# Mutations at the interface of a nanobody and glutaredoxin

The starting design is a nanobody (VHH) modelled against a largely helical face of glutaredoxin, a small redox protein.

Target sequence: MSSTQPEIIIYATKTCPFCTMAKSLLDGKGLTYDVIDVGTDRSMWQELQEKTGRNTVPQVFVGEQHIGGFDDLSAADRSGELDQILAK

Starting nanobody sequence: EVQLVESGGGLVQPGGSLTLSCAASGFTISSYVMAWYRQAPGKKRELVAYILPDGGTNYMKSVKGRFTISRDNAKNSVYLQMNSLRAEDTAVYYCAAPLEEENKVYWGQGTLVTVSS

A model of the two together, with the target as the first chain:
Amino acid sequence: MSSTQPEIIIYATKTCPFCTMAKSLLDGKGLTYDVIDVGTDRSMWQELQEKTGRNTVPQVFVGEQHIGGFDDLSAADRSGELDQILAK
Amino acid sequence: EVQLVESGGGLVQPGGSLTLSCAASGFTISSYVMAWYRQAPGKKRELVAYILPDGGTNYMKSVKGRFTISRDNAKNSVYLQMNSLRAEDTAVYYCAAPLEEENKVYWGQGTLVTVSS
């Protein structure tokens, strides 16, 4: 039985427009999330690439599942897949 | 080269309406998300609205129901219809083309909207 949402994490930078769009999407769905600010820290960018294969932000995780960037998050929401992932 | 040119800003009374336009050149907007941001004096630039290639839209809470973002792919343009304007809507409004696959955001130069009696 799921009574709460899974943990949502966004890797982001402070002023990244794709990041603000991803946050706005989640806010509109009433979801809570934690933001990891990668900033200009070269080692954090390298870890992001190792974890995801990506050198871009945002990168969104639901639990252990890597959703992807804003385009991926937006597509998952529009298809209903995001809601299915959240219901697990 | 990618260019975004905003127009339609100006001075308007509270409760009034304005339509902002954003003409894009150097790429075709039809396959891309397009967005409006604004920056009030002394504040960070904030997302106002975005519109997806298929027409899906998203708005910040304070403008939902008052503002409408739209796209006209034939004119390669994006619009922001602003109704029921309030003093707190006073800001420079920016059109943005966030091209995720290029890891780039293209910005217009901005158009000023002042809501004042």

All structures and outcomes described here are predictions, and none rests on a binding measurement. Residues are numbered sequentially along each chain, without an antibody numbering scheme.

The nanobody uses both its framework and its binding loops (CDRs). Its Val33, Leu47, Tyr50 and Pro98 gather around target Met21, while its Tyr37, Val105 and Trp107 rest on target Pro17. In CDR2, Leu52 lies against target Phe70 and Arg78, Asp54 forms a salt bridge with that arginine, and Asn58 hydrogen-bonds to target Ser24. In CDR3, Glu100 meets target Phe18 and Asp71. Each round is compared with the baseline, the best design up to that point.

## Round 1: p.Pro98Lys

With p.Pro98Lys in CDR3, the design ranks worse. The proline rests on target Phe18 and Met21, whereas the lysine variant cannot be placed reliably. A charged side chain is probably costly to bury against these nonpolar residues.

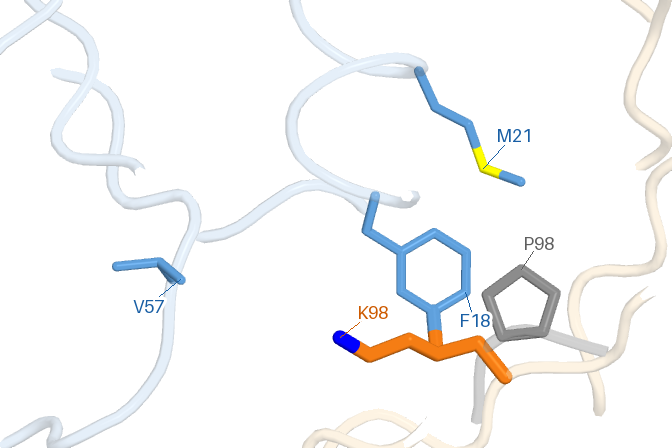
The p.Pro98Lys site, with the old side chain in gray, the new one in orange and target Phe18, Met21 and Val57 in blue. Only one of the repeated predictions is pictured each time, with dashes for its possible hydrogen bonds; some don't hold up in repeat predictions, and the text doesn't count them.

## Round 2: p.Asn58Ser

The CDR2 mutation p.Asn58Ser is expected to hurt. Asparagine lies against target Ser24 and hydrogen-bonds to it. Serine is also polar but may be too short to do the same, although the variant's position is too uncertain to confirm this.

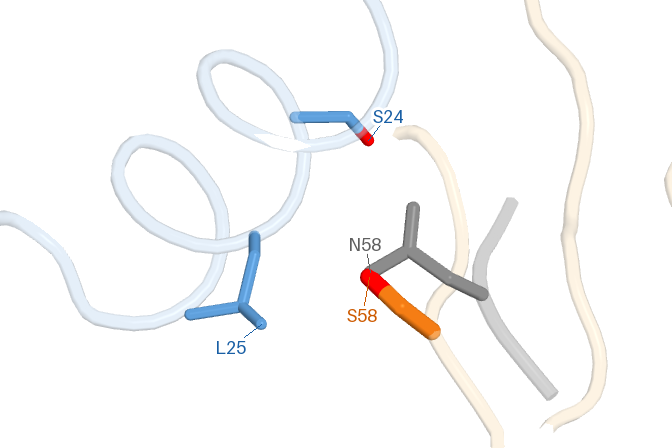
The p.Asn58Ser site beside target Ser24 and Leu25.

## Round 3: p.Leu99Gly

The modelled interaction gets weaker with p.Leu99Gly in CDR3. Leucine only grazes target Phe18, so there is little direct contact to lose, yet the variant has no dependable binding geometry. Glycine may make the loop too flexible.

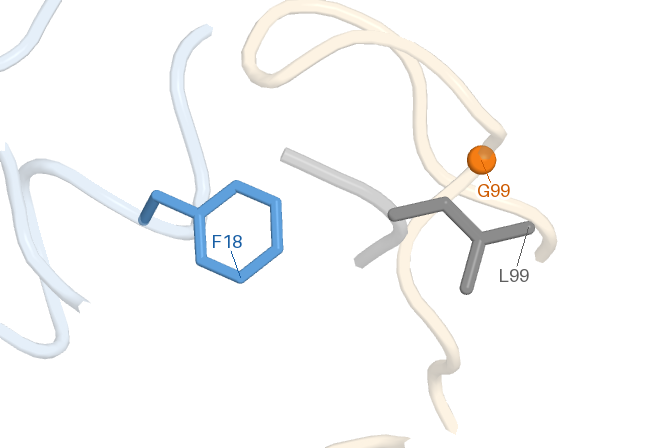
The p.Leu99Gly mutation with target Phe18.

## Round 4: p.Tyr50Gly

Removing a CDR2 side chain through p.Tyr50Gly makes the design rank worse. The tyrosine ring lies against target Met21 and Phe70, whose sulfur and aromatic ring are natural partners for it. Glycine presumably leaves a gap, and the resulting complex is poorly defined.

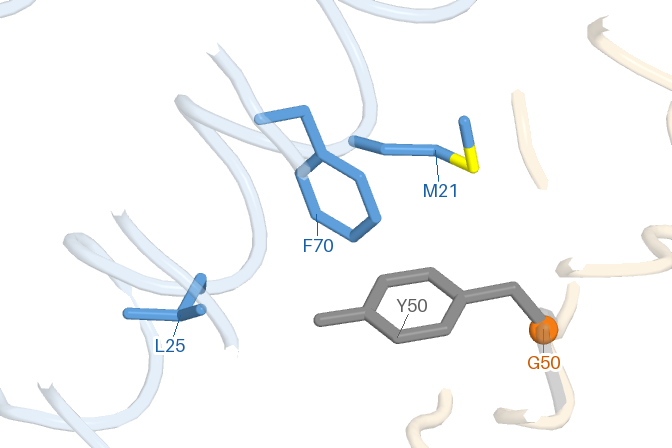
The p.Tyr50Gly variant overlaid on the earlier design's pose, with target Met21, Leu25 and Phe70.

## Round 5: p.Glu101Lys and p.Val105Glu

Together, the CDR3 mutations p.Glu101Lys and p.Val105Glu rank better, and both enter the baseline. Glu101 has no steady partner on the target, while Lys101 brushes target Asp71. Glu105 rests on target Pro17 as valine did. A positive charge near the aspartate may be useful, but neither mutation is tested alone, so the gain belongs to the pair.

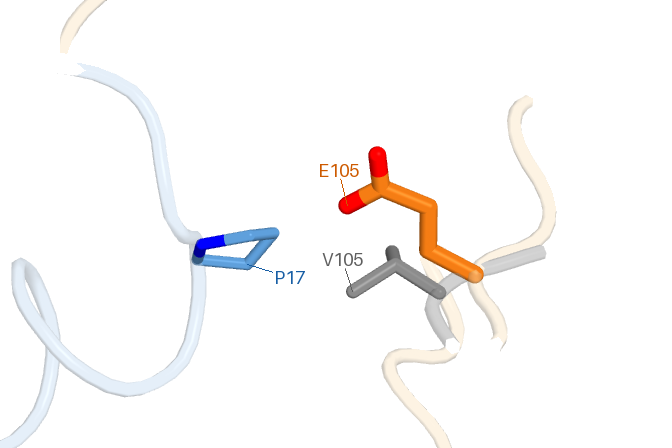
The p.Val105Glu site beside target Pro17.

## Round 6: p.Tyr50Phe

On this baseline, p.Tyr50Phe in CDR2 weakens the modelled interaction. Phenylalanine retains the ring that meets target Met21 and Phe70, yet the variant has no trustworthy placement. The tyrosine hydroxyl therefore seems to matter, for a reason the contacts do not reveal.

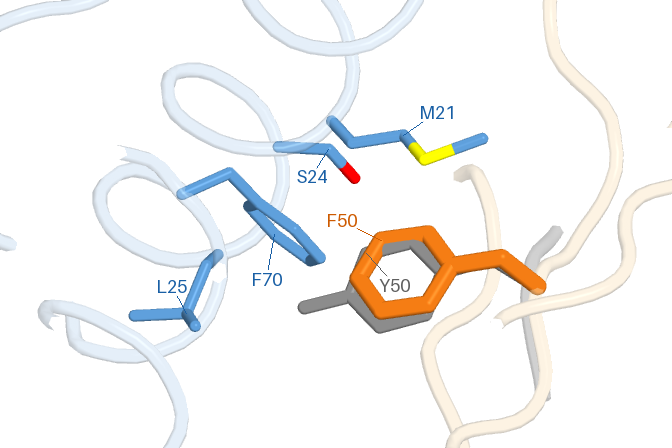
The p.Tyr50Phe mutation with target Met21, Ser24, Leu25 and Phe70.

## Round 7: p.Leu99Ser

The CDR3 mutation p.Leu99Ser is expected to help and is carried forward. Serine gives up leucine's marginal contact with target Phe18, and binder Glu100 loses its hydrogen bond to the backbone of target Asp71, so contacts do not explain the gain. Perhaps a small polar residue suits this peripheral position without loosening the loop as glycine might.

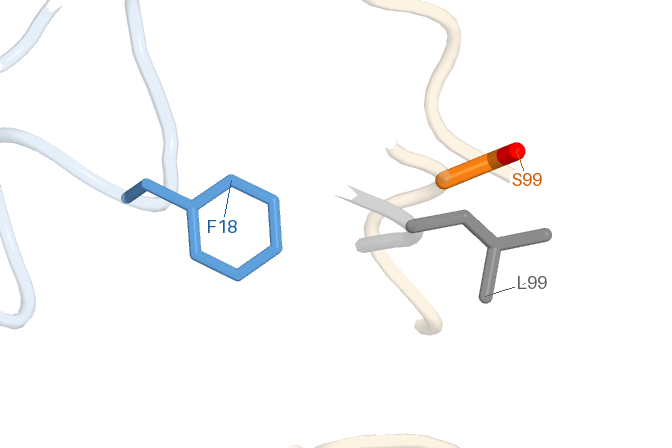
The p.Leu99Ser site with target Phe18.

## Round 8: p.Val33Ile

Adding a carbon in CDR1 through p.Val33Ile gives a design that ranks worse. In the current baseline, valine contacts only target Met21, while isoleucine also reaches Phe18 and Phe70. Wider contact need not mean a better fit, and the extra bulk may crowd the centre of the interface.

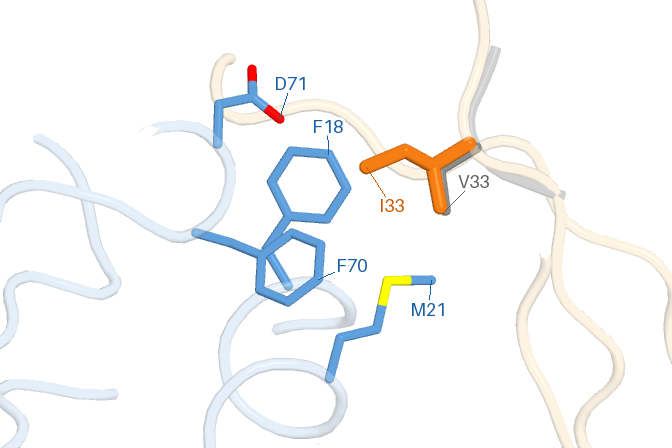
The p.Val33Ile mutation with target Phe18, Met21, Phe70 and Asp71.

## Round 9: p.Glu100Met

The modelled interaction gets much weaker with p.Glu100Met in CDR3. Glutamate leans on target Phe18 and sits near the like charge of target Asp71. Methionine removes that apparent repulsion, but no convincing arrangement of the complex emerges. This suggests that glutamate contributes more than its charge costs.

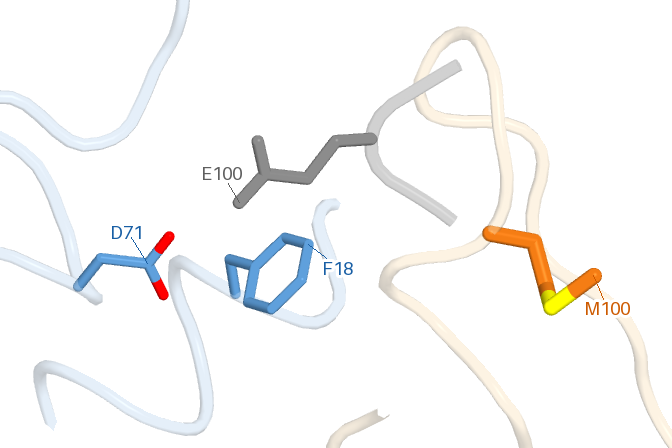
The p.Glu100Met variant overlaid on the earlier design's pose, with target Phe18 and Asp71.

## Round 10: p.Val33Met and p.Glu100His

Combining p.Val33Met in CDR1 with p.Glu100His in CDR3 ranks far worse. Valine's contact with target Met21 and glutamate's with target Phe18 give way to an uncertain complex. Crowding at position 33 and loss of the glutamate are both plausible causes, but their effects cannot be separated.

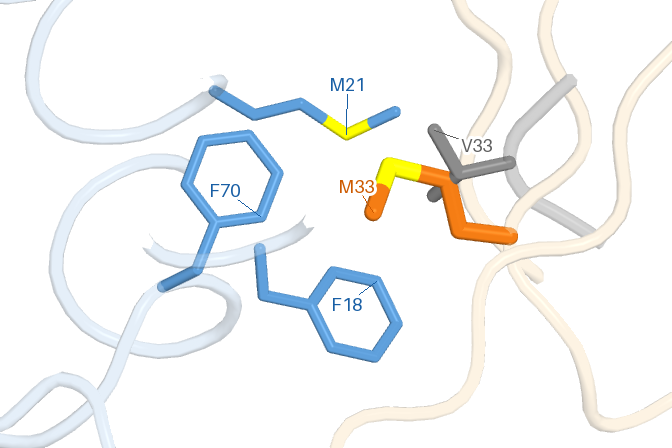
The p.Val33Met site with target Phe18, Met21 and Phe70.

## Round 11: p.Tyr50Phe

Repeated with binder Ser99 now present, p.Tyr50Phe is expected to hurt greatly. Tyrosine still lies against target Met21 and Phe70, and the phenylalanine variant again cannot be positioned with confidence. Losses in both backgrounds suggest that an aromatic ring alone is insufficient at this CDR2 position.

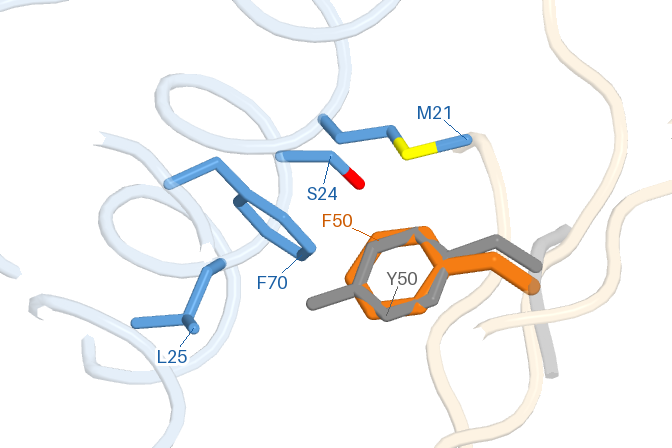
Target Met21, Ser24, Leu25 and Phe70 around the p.Tyr50Phe site.

## Round 12: p.Gly56Gln

The design carrying p.Gly56Gln in CDR2 ranks worse. Glycine scarcely reaches target Arg78, whereas glutamine settles against it. The added contact does not account for the loss, though restraining a flexible polar side chain may cost more than it returns.

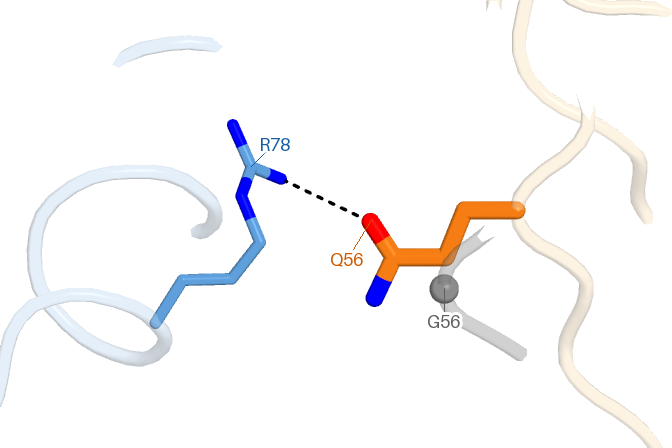
The p.Gly56Gln mutation beside target Arg78.

## Round 13: p.Glu100Arg

Reversing a CDR3 charge with p.Glu100Arg weakens the modelled interaction. Arginine turns the like-charge pairing with target Asp71 into a salt bridge, but gives up glutamate's packing against target Phe18. Fit at this position appears to count for more than charge complementarity.

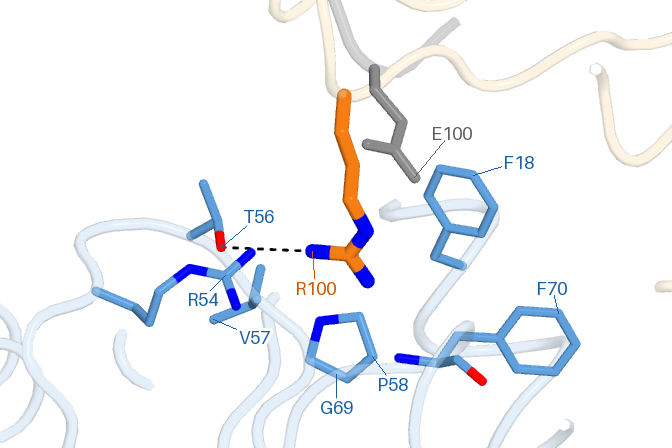
The p.Glu100Arg site with target residues including Phe18, Val57, Pro58, Gly69 and Phe70.

## Round 14: p.Glu105Met

The CDR3 mutation p.Glu105Met is expected to hurt. Either side chain rests on target Pro17, and the differences arise elsewhere. Binder Tyr37 loses its hydrogen bonds to target Thr20 and the Pro17 backbone, while binder Tyr50 gains one to the backbone of target Met21. The nanobody may shift in a way that makes this a poor exchange.

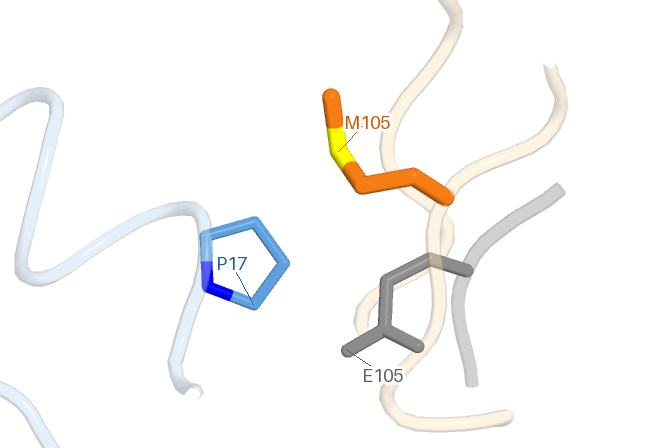
The p.Glu105Met mutation beside target Pro17.

## Round 15: p.Pro98Leu

With p.Pro98Leu in CDR3, the modelled interaction gets much stronger, and the mutation joins the baseline. Leucine contacts target Pro17, Phe18 and Met21, as proline does by this stage. Nearby, binder Glu100 gains packing against target Gly69 and Phe70 and recovers its hydrogen bond to the Asp71 backbone. Leucine may free the loop from proline's backbone constraint while, unlike lysine, keeping the contact nonpolar.

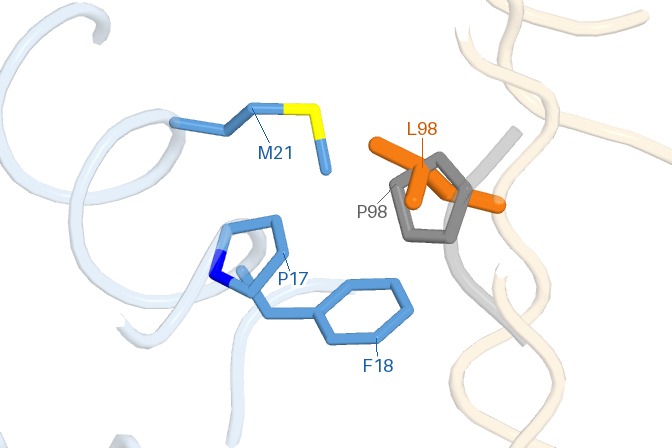
The p.Pro98Leu site with target Pro17, Phe18 and Met21.

## Round 16: p.Gly56Tyr

The ranking is essentially unchanged by p.Gly56Tyr in CDR2, so the baseline keeps glycine. Tyrosine lies against target Arg78, which glycine only skims, but binder Asn58 loses a hydrogen bond that it now makes to the backbone of target Ser24. The gain and loss may cancel.

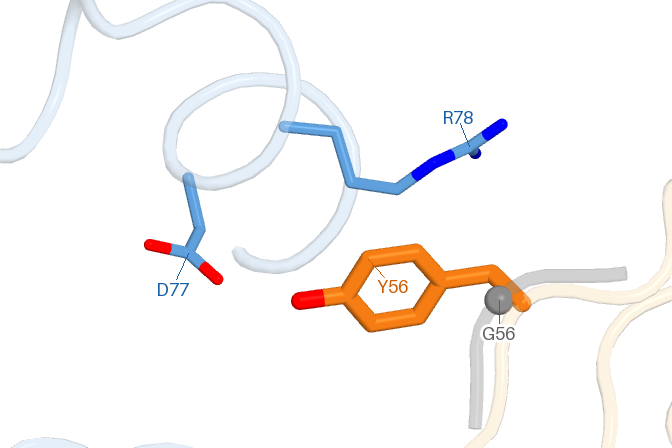
The p.Gly56Tyr mutation with target Asp77 and Arg78.

## Round 17: p.Tyr50Ser and p.Asn58Gln

The CDR2 pair p.Tyr50Ser and p.Asn58Gln ranks far worse. Serine loses tyrosine's contact with target Phe70 and only grazes Met21. Glutamine still hydrogen-bonds to target Ser24, but its backbone partner shifts from Ser24 to Leu25, against which it also packs. Binder Tyr37 and Glu105 no longer rest on target Pro17. Loss of the ring is a plausible cause, although glutamine's share is unknown.

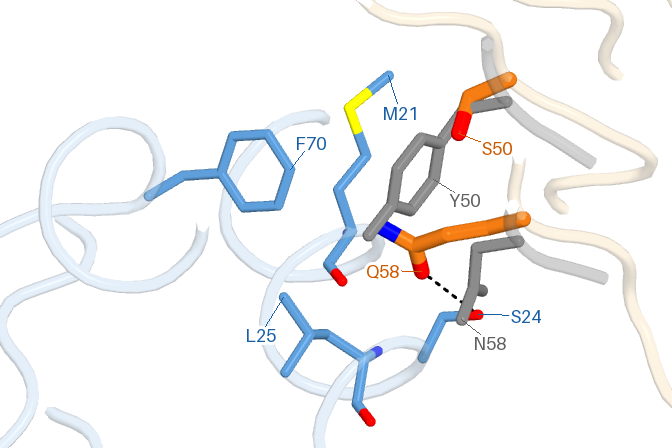
The p.Tyr50Ser and p.Asn58Gln sites with target Met21, Ser24, Leu25 and Phe70.

## The design with p.Pro98Leu, p.Leu99Ser, p.Glu101Lys and p.Val105Glu

The best design overall carries these four mutations, all in CDR3. It ranks far better than the starting nanobody, and its interface is predicted with confidence.

Final sequence: EVQLVESGGGLVQPGGSLTLSCAASGFTISSYVMAWYRQAPGKKRELVAYILPDGGTNYMKSVKGRFTISRDNAKNSVYLQMNSLRAEDTAVYYCAALSEKENKEYWGQGTLVTVSS

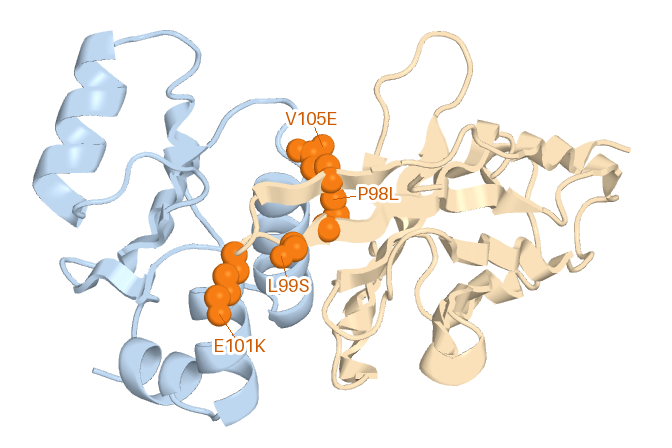
The whole final complex, with glutaredoxin in pale blue, the nanobody in pale orange and the side chains that differ from the start as orange spheres.

## What the predictions favor against glutaredoxin

The predictions favor closely fitted, nonpolar cover over target Pro17, Phe18, Met21 and Phe70. On the binder, this means leucine at 98, a compact valine at 33 and tyrosine, hydroxyl included, at 50. Binder Leu47, Leu52 and Trp107 complete the cover, though they are never varied.

Polar contacts surround this patch. Glutamate is preferred at binder position 100, where it lies against target Phe18 and hydrogen-bonds to the backbone of Phe70 and Asp71 despite the nearby negative charge. Asparagine at 58 suits target Ser24. The hydrogen bonds of binder Tyr37 and the salt bridge from binder Asp54 to target Arg78 also persist, without being tested directly. At the binder's periphery, the predictions favor serine at 99 and the pairing of Lys101 with Glu105.

The binder changes to avoid are lysine at 98, glycine at 99, extra bulk at 33, glutamine at 56, methionine at 105, shortening Tyr50 or Asn58, and replacing Glu100. An added contact, even a salt bridge, is not necessarily expected to help when it displaces existing packing or hydrogen bonds.